# Nanobody mutations against a putative acyl-CoA N-acyltransferase

The target is a putative acyl-CoA N-acyltransferase from Gammaproteobacteria.

Target sequence: MQVSLKPMNEEKFREYLNLAIPTYTKNNIESGRWDENGSLEKSKKEYDHLLPEGLESKNNYLFNVIEHNNNNNVGYIWVKVDSKSAFIYDIGIFEDYRRKGYAKSALNLIEGVVAKLGVTSIGLHVFHQNSGAQDLYNNLGYQVVSHNMCKVIST

Starting nanobody, numbered sequentially along the chain: QVQLQESGGGLVQAGGSLRLSCAASGSISSFSSMDWDRQAPGKQRELVATIFSSGSIVYADSVKGRFTISRDNAKNTVYLQMNSLKPEDTAVYYCNAVKLYAPGNPIDYWGQGTQVTVSS

Structure prediction before any mutation:
């Protein structure tokens, strides 16, 4: 395996949140879900809700993706386990390490991790616009289970 | 499917007070947050206040010190106490409940809105 999954420490967790929270805020504004007023604070509070005990939050597993040649941290993956199912809350490969198969490897490894916890299904959400990620998940055997659709009504 | 119903809107003179209620058809303790938003004619919808399941609260700057959000889990109701009302508070006020399964996958529930009109 060209990578391994290493549980985040507190330093890496802070680094992750410093990237993830602004990105989440931007996505909610761009989608029209939020206006800019108070959006960053709202995003921080939503992350506090999802991880009330930080890295110690029950059934939440946060990893760095470590490549073997130079031991570089090339990305992250966060999975939530609920009984026999798991859901990938976030996965990313840092820009300088993309297109090297690291995301595929991390997705294969996380299946093994959650299988040892008794999980029999793993799911995720991917935006419609992200065709590259959709192709990756299709090639790994993920199947679409639903669509979340909306229509703007002109005024 | 969760239903939200706002009440308590109306006409009030500047400096007056109103209390809005948002009654949910199901348990509000299951939501990650509940919001009040407002939309004035010709303007975009804007946040007024958010209350999270943790008890944390966020207010828009324009209402800080005048408005108070609160909830009663036993009655499945969220309130907005609006004091020192100004003509610029005139808007339709919407209740929103959020169920957050994952950072990128929220489900929003919206009420139909209640009109607040503040006369000078």
């Amino acid at each position: 395996m060209q990578v391994s999954l290493k549980p985040m420490n507190e330093e890496k967790f802070r680094e992750y949140l410093n990237l993830a929270i602004p990105t989440y805020t931007k996505n909610n504004i761009e989608s029209g879900r939020w206006d800019e007023n108070g959006s960053l604070e709202k995003s921080k509070k939503e992350y506090d809700h999802l991880l009330p005990e930080g890295l110690e939050s029950k059934n939440n597993y946060l990893f760095n993706v470590i490549e073997h040649n130079n031991n570089n941290n090339v990305g992250y993956i966060w999975v939530k386990v609920d009984s026999k199912s798991a859901f990938i809350y976030d996965i990313g490969i840092f820009e300088d390490y993309r297109r090297k198969g690291y995301a595929k490897s991390a997705l294969n490894l996380i299946e093994g991790v959650v299988a040892k916890l008794g999980v029999t299904s793993i799911g995720l959400h991917v935006f419609h616009q992200n065709s590259g990620a959709q192709d990756l998940y299709n090639n790994l055997g993920y199947q679409v289970v639903s669509h979340n659709m909306c229509k703007v009504i002109s005024t | 499917q969760v239903q939200l119903q706002e009440s308590g809107g109306g006409l009030v003179q500047a400096g007056g007070s109103l209390r809005l209620s948002c009654a949910a058809s199901g348990s509000i303790s299951s939501f990650s947050s509940m919001d009040w938003d407002r939309q004035a004619p010709g303007k975009q919808r804007e946040l007024v206040a958010t209350i999270f399941s943790s008890g944390s609260i966020v207010y828009a700057d324009s209402v800080k010190g005048r408005f108070t959000i609160s909830r009663d889990n036993a009655k499945n109701t969220v309130y907005l106490q609006m004091n020192s009302l100004k003509p610029e508070d005139t808007a339709v006020y919407y209740c929103n409940a959020v169920k957050l399964y994952a950072p990128g996958n929220p489900i929003d529930y919206w009420g139909q809105g209640t009109q607040v009109t503040v006369s000078s």

Every structure and binding effect described here is a computed prediction, not a measurement.

## CDR2 and the CDR3 loop

What does S56D do to the starting design, whose CDR2 residue S56 rests against the target's K45?

Result: The mutation is predicted to improve binding, and this variant becomes the template, the best design so far. D56 keeps the contact and adds a salt bridge to K45, the likely source of the gain.

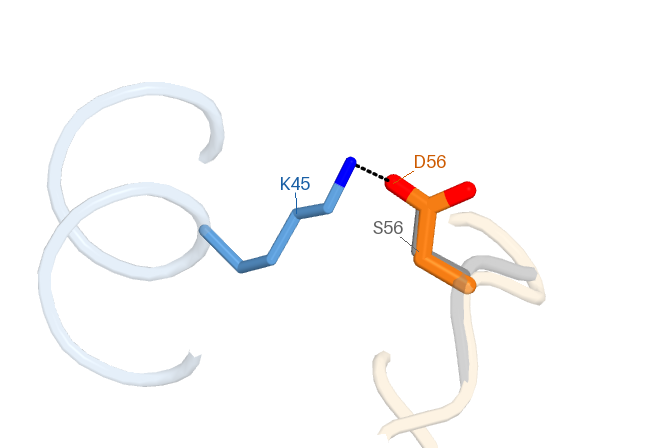
S56D beside the target's K45, with the old side chain in gray, the new one in orange and target residues in blue. Throughout, dashed lines are the polar contacts of just the one model drawn; the discussion ignores those that don't recur across predictions.

How does L100H/G104I fare? In CDR3, L100 lies against the target's E46 and L50, while G104 grazes its Y24 and F127.

Result: A far weaker binder is expected, with no reliable placement on the target. Histidine may suit the greasy L50 poorly, or isoleucine may crowd the loop.

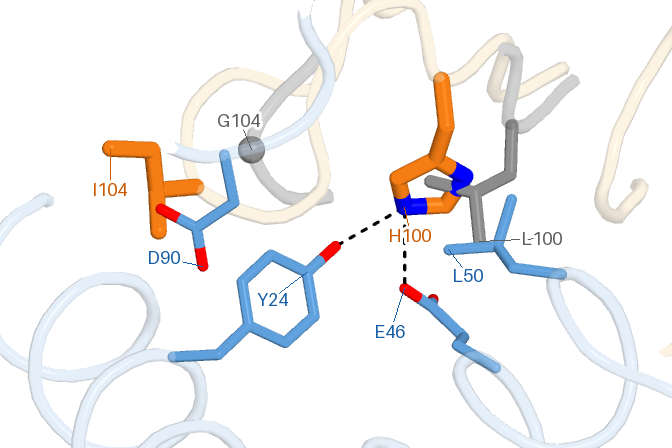
L100H/G104I with target residues Y24, E46, L50 and D90.

Does Y101F matter, given that the binder's Y101 hydrogen-bonds through its backbone to the target's Y89?

Result: Predicted binding is essentially unchanged, and the template stays. F101 keeps the backbone bond, so the hydroxyl seems dispensable here.

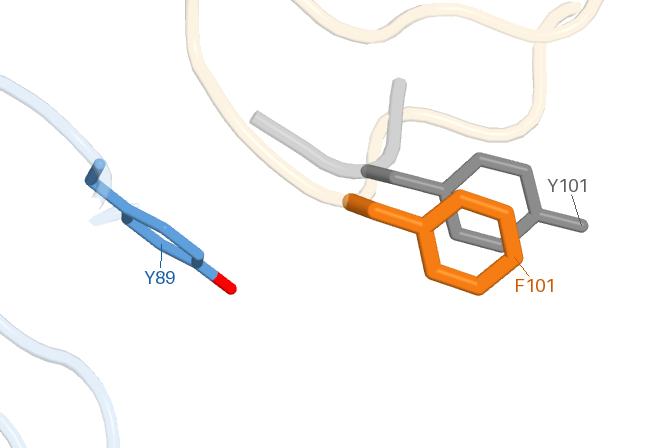
Y101F with the target's Y89.

What follows from D56Q/V58G in CDR2, where D56 pairs with the target's K45 and V58 touches its E41?

Result: The pair is predicted to impair binding severely, and the pose becomes uncertain. Glutamine cannot form the salt bridge and glycine has no side chain to pack, so either could be responsible.

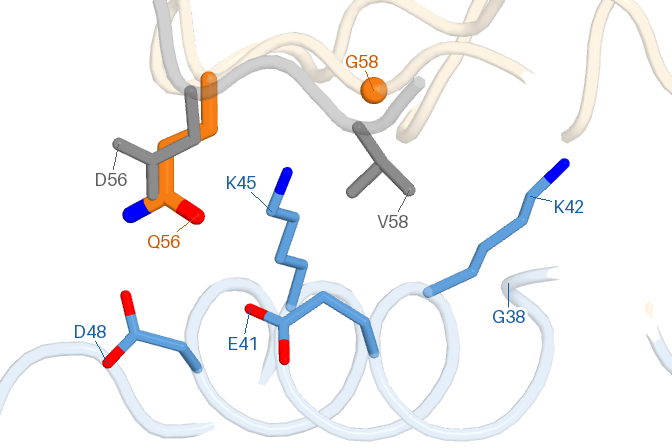
D56Q/V58G near target residues E41, K42, K45 and D48.

What about G104N/N105F? The binder's G104 only brushes the target's Y24 and F127, and N105 hardly reaches its H125.

Result: This variant is expected to be a much stronger binder and becomes the template. N104 hydrogen-bonds with H125 and lies against F127, while F105 packs against the target's F87 and H125. The pair probably fills an underused aromatic surface, though neither mutation can be credited alone.

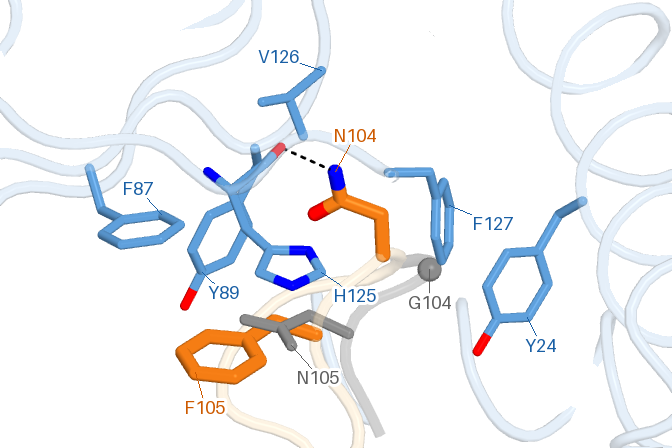
G104N/N105F among target residues Y24, F87, Y89, H125 and F127.

How does Y101F behave on this template, where the binder's Y101 still makes its backbone bond to the target's Y89?

Result: This time it is predicted to impair binding and is dropped. The bond survives, so the contacts offer no explanation. A mutation that is neutral on one template need not be on another.

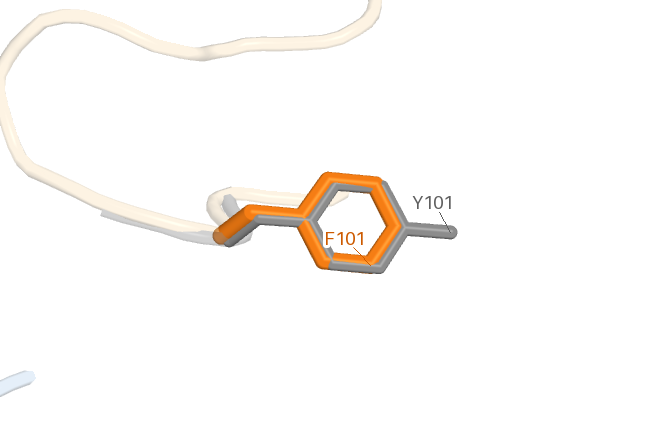
Y101F, with no target residue near enough to be drawn.

## The target helix from E41 to L50

What happens with F52Q/D56W? The binder's F52 lies across the target's K42, K45 and E46, and D56 pairs with K45 while sitting near the like-charged D48.

Result: A much weaker binder is expected, and no convincing pose emerges. Losing both a ring that covers these long side chains and a charge partner for K45 plausibly loosens CDR2.

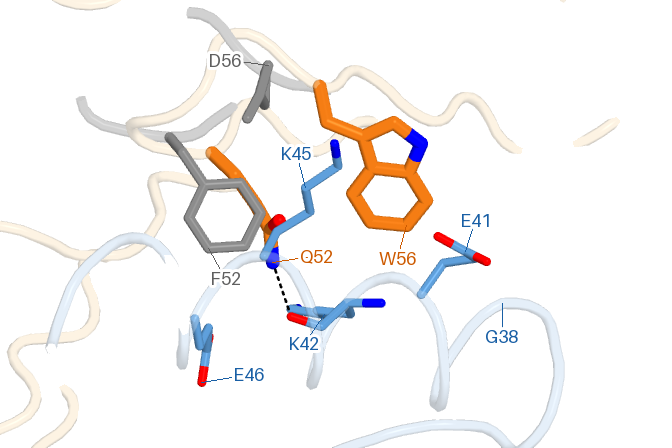
F52Q/D56W with target residues E41, K42, K45 and E46.

And F52L/V98L/A102G? Besides replacing F52 on the helix, this alters CDR3, where V98 skims the target's R33 and A102 contacts its F87 and Y89.

Result: The trio is predicted to impair binding greatly, leaving the binder without a dependable position. Leucine may cover the helix less well than a flat ring, but the other mutations could contribute.

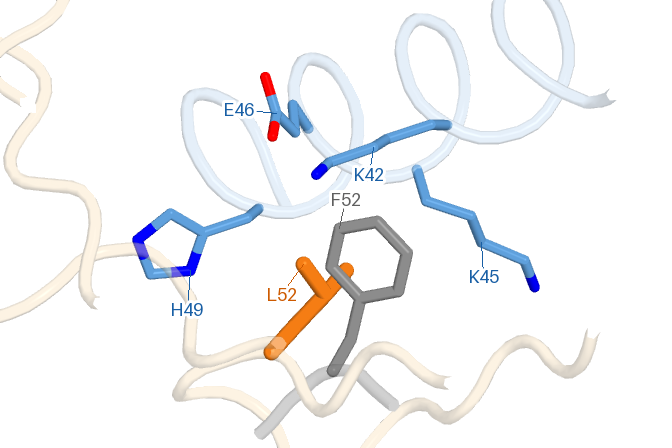
F52L with target residues K42, K45, E46 and H49.

What comes of F52Y/S53N/D108S? The binder's F52 spans the same helix patch, S53 lightly touches the target's H49, and D108 forms a salt bridge with its R33.

Result: The variant is expected to be a far weaker binder. The pose shifts: N53 hydrogen-bonds to H49, but Y52 packs only against K45 and S108 has no lasting contact. The binder's D35 also loses its salt bridge to the target's K42, so one new bond seems poor compensation.

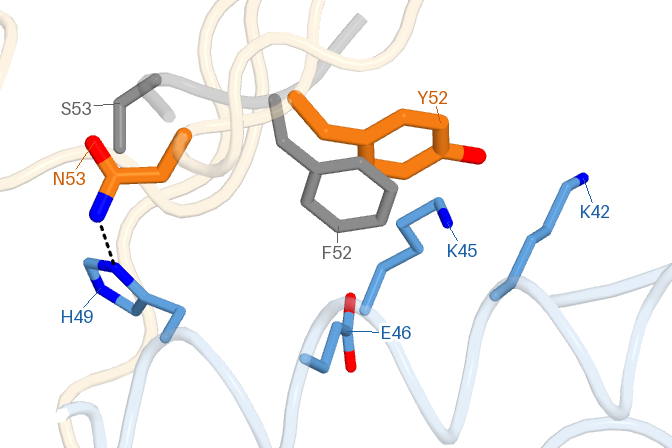
F52Y/S53N with target residues K42, K45, E46 and H49.

## CDR3, its aromatic surroundings and R33

What is the effect of D56S/P103L/F105N? The binder's D56 pairs with the target's K45, P103 nestles among Y24, L50, W78 and Y89, and F105 meets F87 and H125.

Result: These mutations are predicted to impair binding sharply, and the pose cannot be trusted. Two undo parts of earlier gains, while the third removes a proline that probably shapes the loop to fit its pocket.

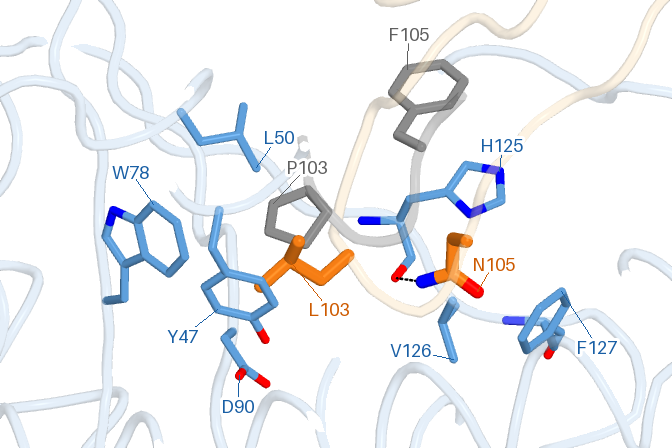
P103L/F105N with target residues including L50, W78, D90 and H125.

What does P106Y change, where the binder's P106 rests on the target's R33?

Result: Binding is predicted to stay about the same, and the template is retained. Y106 also rests on R33. New contacts, such as the binder's T50 against the target's K42, may be offset by losses, including the salt bridge from the binder's D108 to R33.

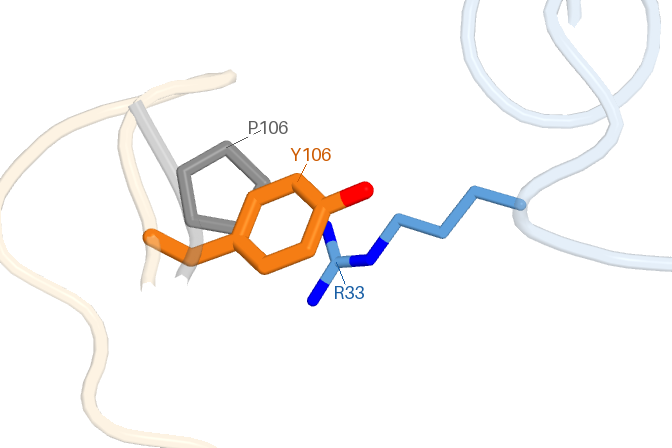
P106Y beside the target's R33.

What if the mutations are S53T/A102G/P106Y? The binder's S53 grazes the target's H49, A102 contacts F87 and Y89, and P106 lies on R33.

Result: A stronger binder is expected, and it becomes the template. T53 and G102 touch the target only lightly, and Y106 stays on R33. The binder's S32 and T50 gain hydrogen bonds to H49 and K42 respectively, while D56 loses its salt bridge and Y101 its backbone bond. P106Y alone was neutral, so the gain likely needs at least one of the other mutations, perhaps to let the interface resettle.

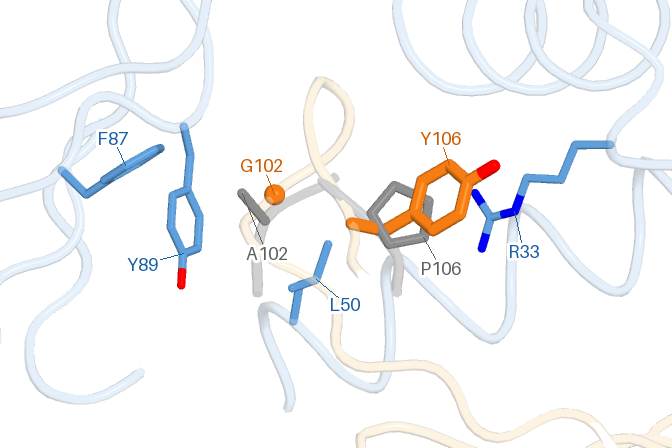
A102G/P106Y with target residues R33, L50, F87 and Y89.

## The F87 patch and neighboring polar contacts

How does F52Y/Y101D compare? The binder's F52 now covers the target's K45, E46 and H49, and Y101 packs against F87.

Result: It is predicted to impair binding substantially. Y52 hydrogen-bonds to the backbone of K42 but no longer packs on H49, and D101 trades F87 for a hydrogen bond to the target's H125. The new polar bonds apparently fail to replace the lost packing.

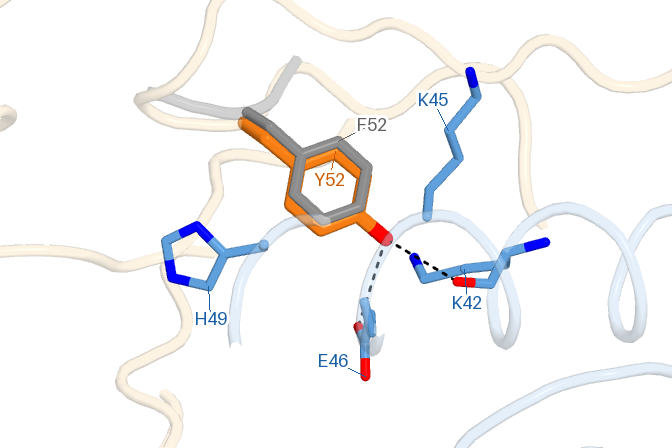
F52Y with target residues K42, K45, E46 and H49.

What about Y101I/F105L, which replaces the binder's rings lying against the target's F87 and H125, respectively?

Result: The variant is expected to be a weaker binder. I101 makes a backbone bond to the target's Y89, and L105 touches both F87 and H125. The binder's D56 regains its salt bridge, but T50 loses its bond to K42. Flat rings may suit this aromatic patch better than branched side chains.

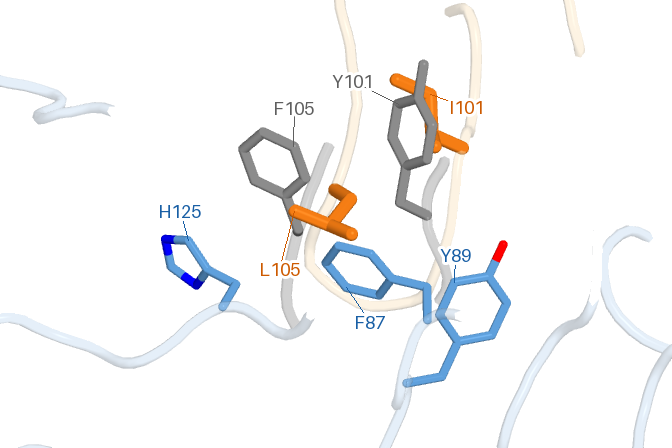
Y101I/F105L with target residues F87, Y89 and H125.

What does D35R/Y101D do? The binder's D35, in CDR1, forms a salt bridge with the target's K42, and Y101 leans on F87.

Result: The prediction is a far weaker binder in a shifted pose. D101 touches F87 and hydrogen-bonds to H125, but R35 finds no steady partner, and the binder's S32, L47 and T50 lose hydrogen bonds. Repulsion between R35 and K42 is a plausible cause, though Y101D may share the blame.

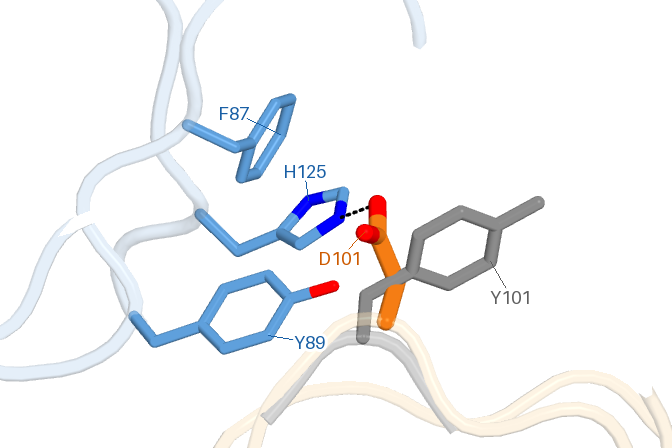
Y101D with target residues F87, Y89 and H125.

How does I57P/Y101N turn out? In CDR2, I57 has only glancing contact with the target's E41 and K45, while the binder's Y101 sits against F87.

Result: The pair is predicted to impair binding. P57 stays peripheral, and N101 keeps F87 and hydrogen-bonds to the target's Y89. The binder's F52 loses contact with H49, perhaps because proline constrains CDR2, but the cause is unclear.

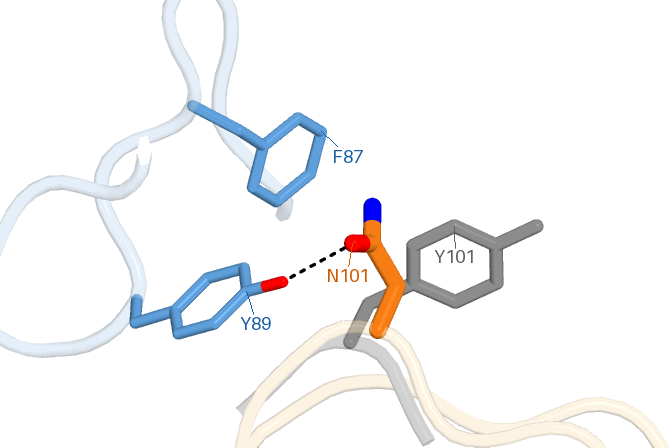
Y101N with target residues F87 and Y89.

What follows from S32V/N104K? The binder's S32 hydrogen-bonds to the target's H49, and N104 now bonds to its D90 and the backbone of Y89.

Result: A much weaker binder is expected. V32 touches H49 without a hydrogen bond, and K104 forms a salt bridge with D90 but gives up the bond to Y89. The binder's T50 also loses its bond to K42. Well-placed hydrogen bonds seem to count for more here than an added charge pair.

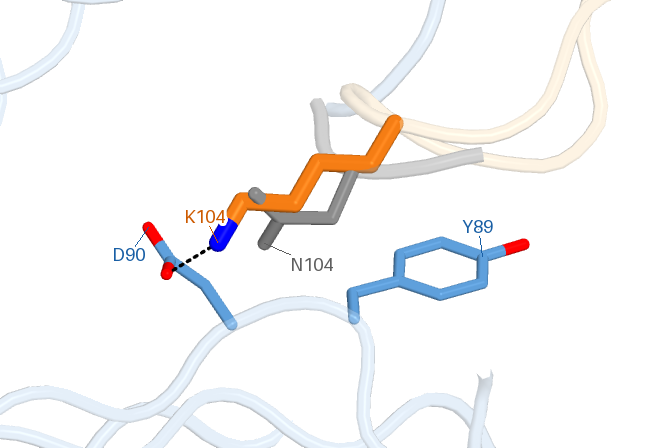
N104K with target residues Y89 and D90.

## What the target wants

The best design overall carries S53T/S56D/A102G/G104N/N105F/P106Y. It is expected to be a much stronger binder than the start, and its interface is modelled with confidence.

Final sequence: QVQLQESGGGLVQAGGSLRLSCAASGSISSFSSMDWDRQAPGKQRELVATIFTSGDIVYADSVKGRFTISRDNAKNTVYLQMNSLKPEDTAVYYCNAVKLYGPNFYIDYWGQGTQVTVSS

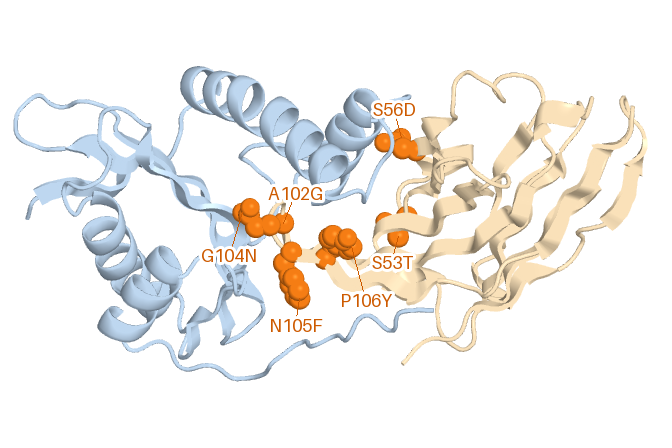
The final complex, with the target in pale blue, the binder in pale orange and side chains that differ from the start as orange spheres.

Along the target's helix, the predictions favor phenylalanine at binder position 52, covering K45, E46 and H49. Around it they favor D35 and T50 as partners for K42, a small hydrogen-bonding S32 for H49, and nonpolar V58 and L100 for packing. Aspartate is favored at 56 beside K45, although the final design lacks that salt bridge.

In CDR3, they favor P103 among the target's Y24, Y47, W78 and Y89, and a neutral, polar N104 bonding to Y89 and D90. Rings suit the neighboring positions: Y101 against F87, F105 against H125 and Y106 against R33, though proline did as well at 106 in a direct comparison.

The predictions argue against replacing F52, placing a positive charge at 35 or 104, or giving up the rings at 101 and 105. Most of these mutations came in combinations, so their individual costs are uncertain. Several variants gained a hydrogen bond or salt bridge and were still predicted to be weaker binders, so weigh each new contact against those it displaces.